Target, a Rieske (2Fe-2S) protein from Phycisphaerae: MAWTSLCELNELNEGEGKYVEIGGFKLALFLHQGAVYTMDNYCPHAGGNLAAGWVHEGCAVCPWHAWPFRLDNGELRDSPGCKVTTYKTRVFKMEGKPELVQAELPMY

Starting binder, an antibody Fv: VH: EVQLQESGPSLVKPSQTLSLTCSVTGDSSKYNLWSWIRKFPGNKLEYMGYIMDDGSTYYHPSLKSRISITRDTSKNQYYLQLNSVTTEDTATYYCARRALMYWGQGTSVTVSS VL: DIVLTQSPATLSVTPGDSVSLSCRASQSIDEFLHWYQQKSHESPRLLIKYATTLMSGIPSRFSGSGSGTDFTLSINSVETEDFGMYFCQQAKGRLITFGGGTKLEIK

The two are predicted to dock like this:
């Protein structure tokens, strides 16, 4: 596991997803109420693009069939047997530089 | 098999409200985004917006001030309302399931005096 | 808005020819592009999702390539049932947009 920079915080918009591909990972990022969340991009239901989705009631909503995955743990709301992998996420600050969104990724 | 059928007036006068109905028959799964799309003369396609099963909506930013998408779950029907139409709203209107864009047959609407 | 530009507008070929159809995006859409075939009086049929993934039931003579801004649909040895309209759709954002289409017609 290593902290990996994904994007600048100012590239994210409240309640919207952003796609980031890095190190073989295909990720969806969401900004919600000042916190940033990182999960695998492809919806386990039918392969919908979660980064094209939005935040609704604390969930990332897949734009294909509106499946709601909890931002905090990746579980499908109301059906915890279905899950999207999430990654620990932080905002990294350096004086005089843009804030960075980082996630802890398993590096090979 | 899910079937989608649009209905409504074929002619609307400028400044009036365009109202269309999408009737869904067959297997209607509970997690869908029911969408409205229009095709202008010249074949340009515009995604207008969707409604979710819980009633929440998304609208194309250019239409947001005059569009409304609603539903009646007891009838399995979805409705488009577009206010203050002009001749530039003349198009074929489709309802669709957003996933893999499964389309209805479409209904032609002309906006003319 | 993400604008998709398809070229050529019309492509006239003889069955057996191999062809490539272009879709260019006004900004990067990563891999989030779909290709559809639409024949007269029919609903569009999804051929390829996410730039390269061939849908079940679509002949292997169809293939897709590209990412970012430049995408190609290839048809190896065109058959008579392949004539019709082809268009691309971007799926990067909540707002869906479509290309203007390429007509594949018999020479």
């Amino acid at each position: 596991m290593a902290w990996t920079s994904l994007c600048e915080l100012n590239e994210l918009n409240e309640g919207e997803g952003k796609y980031v591909e890095i190190g073989g990972f295909k990720l969806a990022l969401f900004l919600h109420q000042g916190a940033v969340y990182t999960m695998d991009n492809y919806c386990p239901h039918a392969g919908g693009n979660l980064a094209a989705g939005w935040v609704h009631e604390g969930c990332a909503v897949c734009p294909w069939h509106a499946w709601p995955f909890r931002l905090d743990n990746g579980e499908l709301r109301d059906s915890p047997g279905c899950k999207v992998t999430t990654y620990k996420t932080r905002v990294f600050k350096m004086e005089g530089k843009p804030e960075l969104v980082q996630a802890e990724l398993p590096m090979y | 098999e899910v079937q989608l059928q649009e209905s409504g007036p074929s002619l609307v006068k400028p400044s009036q409200t365009l109202s269309l109905t999408c009737s869904v028959t067959g297997d209607s799964s509970k997690y869908n985004l029911w969408s409205w799309i229009r095709k202008f003369p010249g074949n340009k396609l515009e995604y207008m917006g969707y409604i979710m099963d819980d009633g929440s909506t998304y609208y194309h930013p250019s239409l947001k001030s005059r569009i409304s998408i609603t539903r009646d779950t007891s009838k399995n029907q979805y409705y488009l309302q577009l206010n203050s139409v002009t001749t530039e709203d003349t198009a074929t209107y489709y309802c669709a399931r957003r996933a893999l864009m499964y389309w209805g047959q479409g209904t032609s609407v002309t906006v003319s005096s | 808005d993400i604008v998709l530009t398809q070229s050529p507008a019309t492509l006239s070929v003889t069955p057996g020819d191999s062809v490539s159809l272009s879709c260019r995006a006004s900004q990067s859409i990563d891999e989030f592009l779909h290709w559809y075939q639409q024949k007269s009086h029919e609903s569009p049929r999804l051929l390829i999702k996410y730039a390269t993934t061939l849908m079940s039931g679509i002949p292997s003579r169809f293939s897709g390539s590209g990412s970012g801004t430049d995408f190609t649909l290839s048809i190896n040895s065109v058959e008579t049932e392949d004539f019709g309209m082809y268009f691309c759709q971007q799926a990067k954002g909540r707002l869906i947009t479509f290309g203007g289409g390429t007509k594949l017609e018999i020479k």

The site spanned two patches of the target. The heavy chain faced Trp54, His56 and the stretch from Pro63 through Trp64 and His65 to Trp67. The light chain mostly faced Tyr19, Glu21 and Lys26 on strands, plus Tyr42, Gly47 and Asn49 in loops.

Binder residues carry H: or L: for the heavy or light chain, target residues have no prefix, and numbering is sequential along each chain. Each change was made on the best design so far, called the template. All structures and binding outcomes here were predicted computationally, and none was measured.

## Trial 1: H:Arg98Glu

There was reason to expect that H:Arg98Glu left binding about as strong as before. In CDR-H3, the arginine had rested on Pro63 and hydrogen-bonded to its backbone. Glutamate made both kinds of contact with His65 instead, while H:Leu33 lost touch with Ala66. One polar contact apparently compensated for the other despite the charge reversal, and the template stayed.

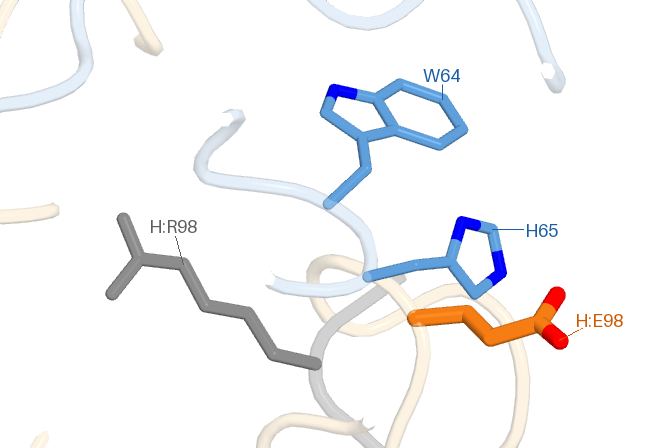
H:Arg98Glu near Trp64 and His65, with the old binder laid onto the new pose, the old side chain gray, the new one orange and target residues blue. In every panel, a dashed line is a polar contact in that particular model; a bond that most other predictions lack is treated as absent in the text.

## Trial 2: L:Arg94Tyr

The predicted interface with L:Arg94Tyr was far worse than the template's. This CDR-L3 arginine had lain against Trp54, and with tyrosine the binder could not be placed reliably. Arginine's long, flexible, positively charged side chain suits the face of an indole ring, and a rigid aromatic seemed a poor substitute.

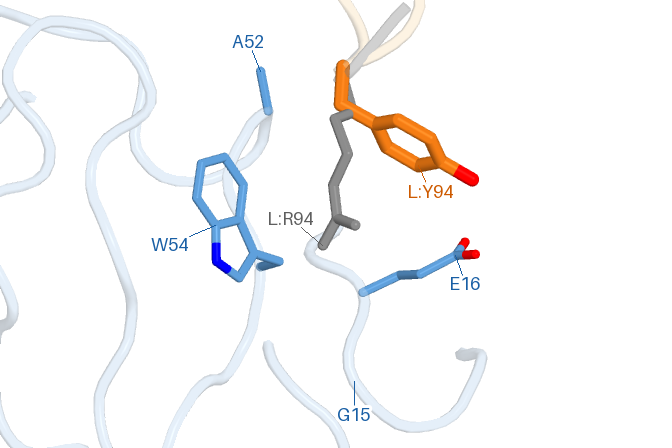
L:Arg94Tyr with Glu16, Ala52 and Trp54.

## Trial 3: H:Ala99Arg

The takeaway for H:Ala99Arg was that predicted binding deteriorated sharply. The CDR-H3 alanine had nestled against Trp64 and His65, whereas the variant had no trustworthy binding pose. A spot that close to two rings probably lacked room for a long, charged side chain.

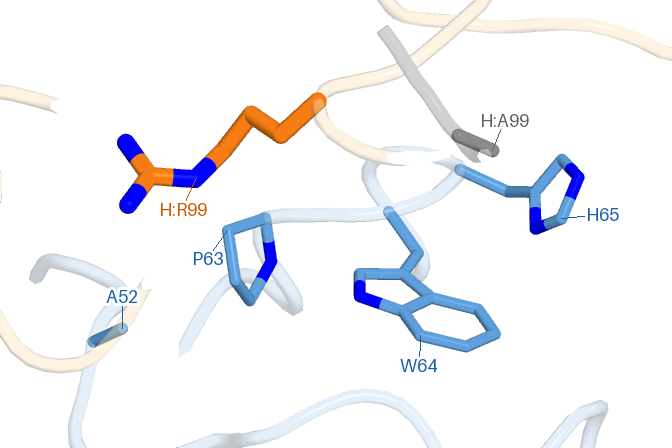
H:Ala99Arg laid onto the template's pose, near Pro63, Trp64 and His65.

## Trial 4: L:Glu31Trp

With L:Glu31Trp, the binder was modelled to engage the target much less readily. The CDR-L1 glutamate had formed a salt bridge with Lys26 and a hydrogen bond with Tyr42, although it also sat near the like charge of Glu21. Tryptophan gave no dependable pose. Either the missing carboxylate or the added bulk could have been responsible.

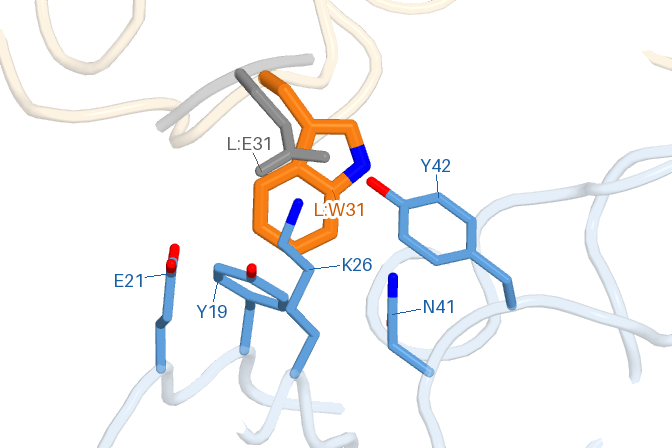
L:Glu31Trp laid onto the template's pose, near Tyr19, Glu21, Lys26 and Tyr42.

## Trial 5: H:Ala99Gly

Computed against the template, H:Ala99Gly came out roughly flat for binding. Removing the methyl group gave up the packing on Trp64 and His65, but glycine formed a backbone-to-backbone hydrogen bond with Trp64. Taken with the arginine result, this suggested that staying small mattered most here. The template kept its alanine.

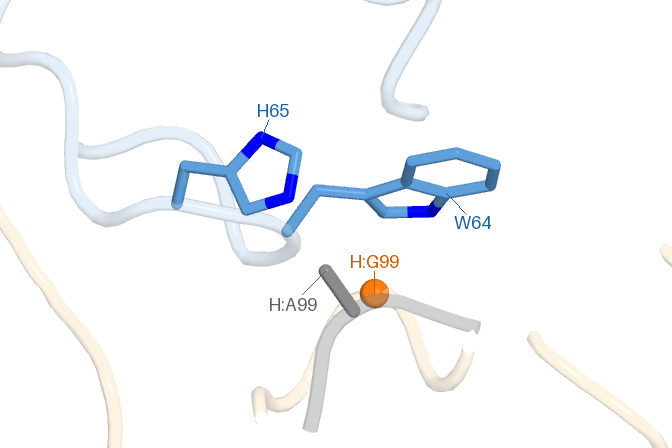
H:Ala99Gly beside Trp64 and His65.

## Trial 6: L:Arg94Asp

L:Arg94Asp was expected to make binding much weaker. Where arginine had covered Trp54, aspartate left the complex without a credible arrangement. It is short, and its negative charge may have been unwelcome near Glu16. Since neutral tyrosine had also fared badly, the loss of arginine's combined reach and positive charge was the simpler explanation.

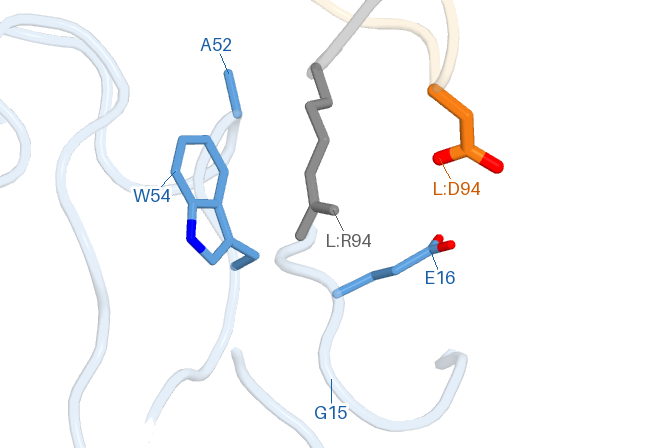
L:Arg94Asp laid onto the template's pose, near Glu16, Ala52 and Trp54.

## Trial 7: H:Tyr50Phe

The modelled interface with H:Tyr50Phe was better than the template's. This CDR-H2 position packed against Trp54 both before and after, so the contacts alone did not explain the gain. The tyrosine hydroxyl had made no hydrogen bond to the target, and removing it may have avoided the cost of burying a polar group. This variant became the template.

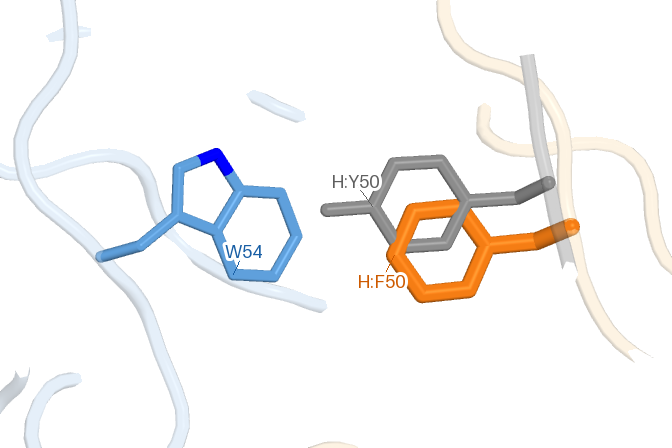
H:Tyr50Phe beside Trp54.

## Trial 8: L:Ala91Val

For L:Ala91Val, the upshot was a decline in predicted binding. The backbone of this CDR-L3 residue hydrogen-bonded to Asn49 with either side chain, and L:Arg94 even gained a salt bridge to Glu16. Those contacts did not account for the drop, though branched valine may have fitted less comfortably within the antibody. Alanine stayed.

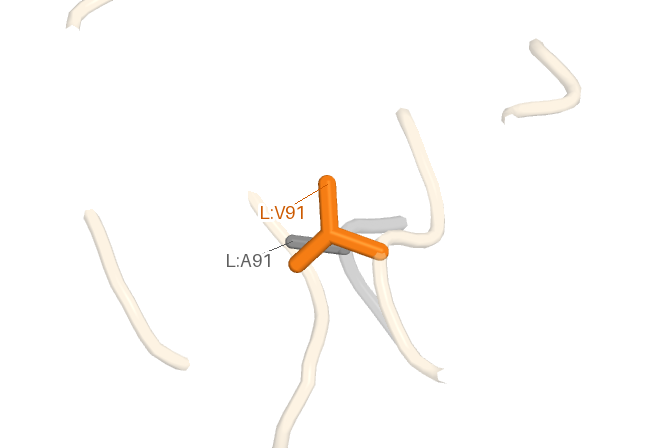
L:Ala91Val, with no target residue close enough to be drawn.

## Trial 9: H:Asp54Pro

Carrying H:Asp54Pro, the binder was predicted to bind far less readily. The CDR-H2 aspartate had hydrogen-bonded to His56, while proline made no lasting contact with the target. Proline also restricts the backbone and lacks an amide hydrogen, so a distorted loop may have added to the cost of the lost bond.

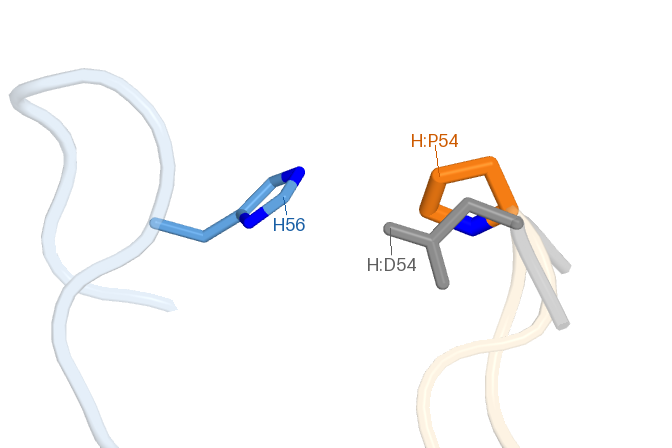
H:Asp54Pro near His56.

## Trial 10: L:Glu31Ser

Set against the template, L:Glu31Ser was computed to be strongly negative for binding. Glutamate's links to Lys26 and Tyr42 gave way to a complex with no reliable pose. Serine is small and polar, so bulk alone could not explain the trouble at this position. It presumably lacked the length and charge to hold Lys26.

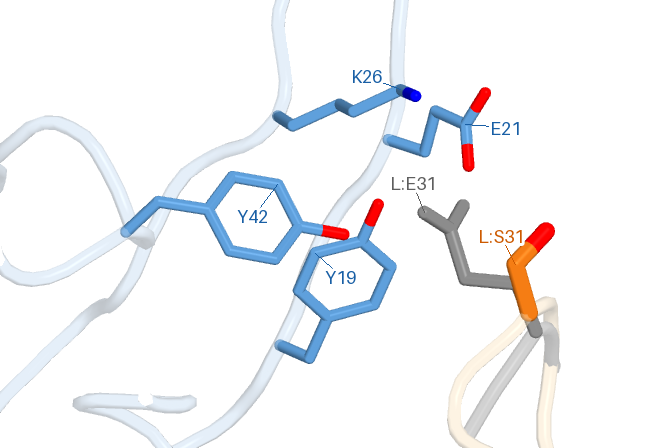
L:Glu31Ser with Tyr19, Glu21, Lys26 and Tyr42.

## Trial 11: H:Phe50Ile

There were grounds to expect much weaker binding from H:Phe50Ile. Isoleucine still touched Trp54, but contacts shifted elsewhere. H:Arg98 lost its hydrogen bond to the Pro63 backbone, and H:Leu100 came off Trp64.

New contacts did not make up for this: H:Tyr31 bonded to the Arg77 backbone, H:Arg98 met His65, and L:His34 met Trp64. Hydrophobicity alone seemed insufficient, and the flat ring shared by tyrosine and phenylalanine may have helped seat the heavy chain. Phenylalanine was retained.

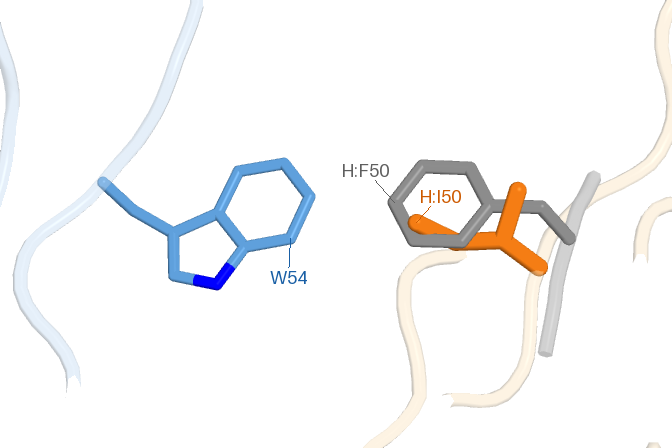
H:Phe50Ile beside Trp54.

## Trial 12: L:Asp30Tyr

L:Asp30Tyr gave a better predicted interface than the template had. Both residues at this CDR-L1 position lay against Tyr19, but an aromatic ring probably made a broader, more compatible partner than a small carboxylate. L:Tyr50 stopped packing on Asn49, which did not prevent the gain. The change was carried forward alongside H:Tyr50Phe.

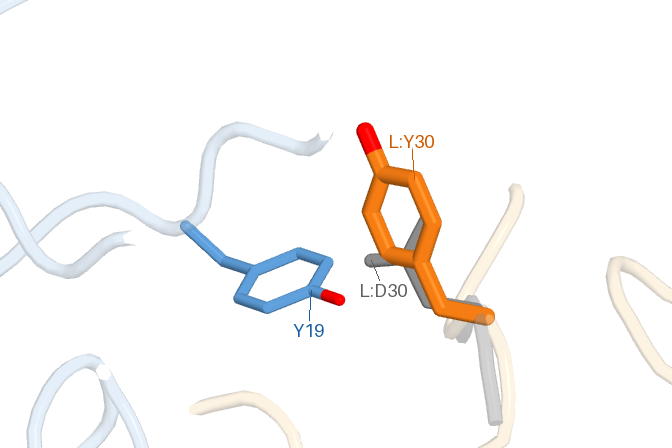
L:Asp30Tyr beside Tyr19.

## Trial 13: L:Phe32Tyr

The takeaway for L:Phe32Tyr was a steep fall in modelled binding. The CDR-L1 phenylalanine had sat among Tyr19, Tyr42 and Asn49, and adding a single hydroxyl left no convincing pose. That niche may have offered neither space nor a hydrogen-bond partner for a polar group at the ring's tip.

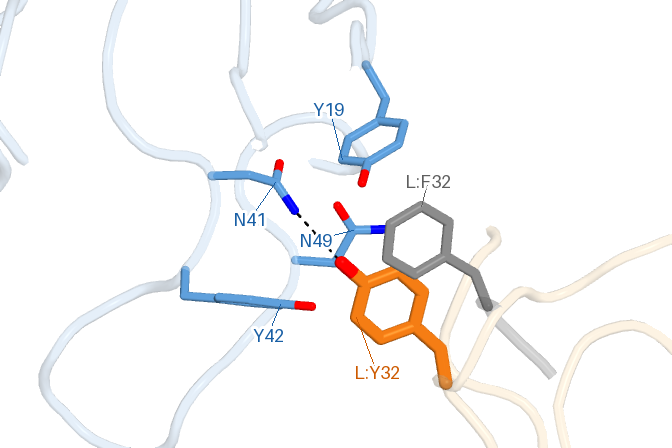
L:Phe32Tyr with Tyr19, Asn41, Tyr42 and Asn49.

## Trial 14: L:Met55Leu

With L:Met55Leu, the binder was expected to bind much as before. Neither residue at this CDR-L2 position made consistent contact with the target, so exchanging similar hydrophobic side chains presumably had little to act on. The template kept methionine.

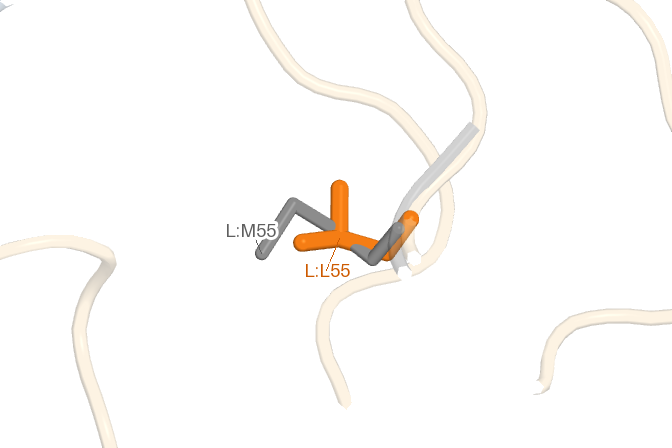
L:Met55Leu, with no target residue near enough to be shown.

## Trial 15: L:Glu31Leu

Compared with the template, L:Glu31Leu was heavily negative for computed binding, and its pose was uncertain. Leucine is close to glutamate in size but can form neither the Lys26 salt bridge nor the Tyr42 hydrogen bond. Large, small and similarly sized replacements had now all fared badly, pointing to the carboxylate as the feature that mattered.

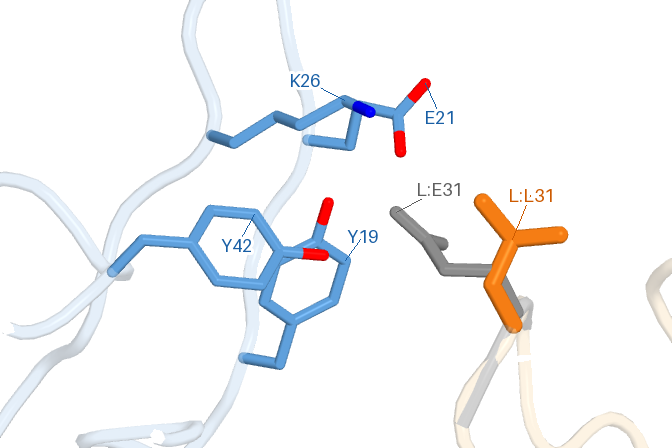
L:Glu31Leu laid onto the template's pose, near Tyr19, Glu21, Lys26 and Tyr42.

## Trial 16: L:Phe32Trp

There was reason to expect that L:Phe32Trp weakened binding. Tryptophan kept the packing on Tyr19 and Asn49, and hydrogen-bonded to Tyr42 instead of packing on it. Elsewhere, H:Ser56 gained a hydrogen bond to His56 and L:Glu31 no longer sat close to Glu21, but H:Met52 left Trp54 and H:Arg98 stopped packing on Pro63.

The larger ring may have nudged the whole Fv. Having a partner for its polar group could explain why it cost less than tyrosine had. Phenylalanine stayed.

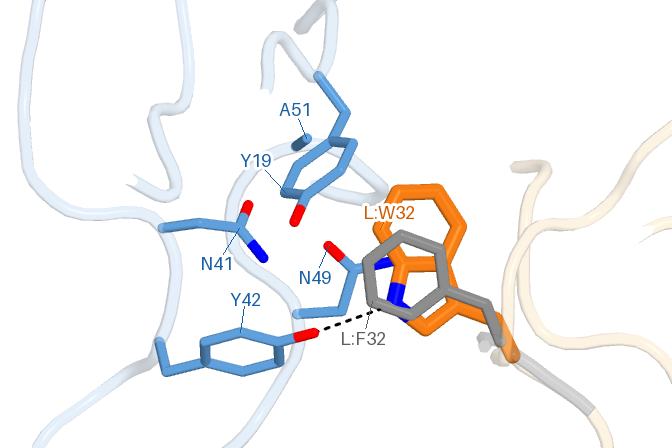
L:Phe32Trp with Tyr19, Tyr42, Asn49 and Ala51.

## The resulting design

The best design overall was H:Tyr50Phe + L:Asp30Tyr, with a confidently modelled interface and far better predicted binding than the start.

Its sequences: VH: EVQLQESGPSLVKPSQTLSLTCSVTGDSSKYNLWSWIRKFPGNKLEYMGFIMDDGSTYYHPSLKSRISITRDTSKNQYYLQLNSVTTEDTATYYCARRALMYWGQGTSVTVSS VL: DIVLTQSPATLSVTPGDSVSLSCRASQSIYEFLHWYQQKSHESPRLLIKYATTLMSGIPSRFSGSGSGTDFTLSINSVETEDFGMYFCQQAKGRLITFGGGTKLEIK

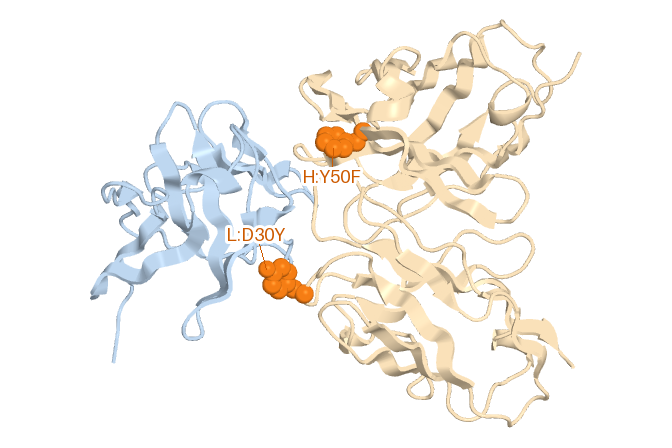
The whole final complex, with the target pale blue, the binder pale orange and the side chains changed from the start as orange spheres.

## What this target wants

The predictions favored aromatic rings against the target's Trp54 and Tyr19. Phenylalanine did best at H:50, tyrosine beat aspartate at L:30, and phenylalanine beat both larger aromatics at L:32.

They also favored keeping three charged residues: L:Glu31 for Lys26 and Tyr42, L:Arg94 against Trp54, and H:Asp54 for His56, although the last was compared only with proline. Small residues suited H:99, where alanine or glycine served, and L:91, where alanine beat valine. H:98 accepted either arginine or glutamate, each with its own hydrogen bond.

H:Tyr31, H:Leu33, H:Met52, H:Leu100 and L:Tyr50 also contacted the target but were never varied, so their preferences remained open.

The changes to avoid, by these predictions, were removing the L:31 carboxylate, replacing L:Arg94, crowding H:99 or L:91, putting proline at H:54, losing the ring at H:50, and enlarging the ring at L:32.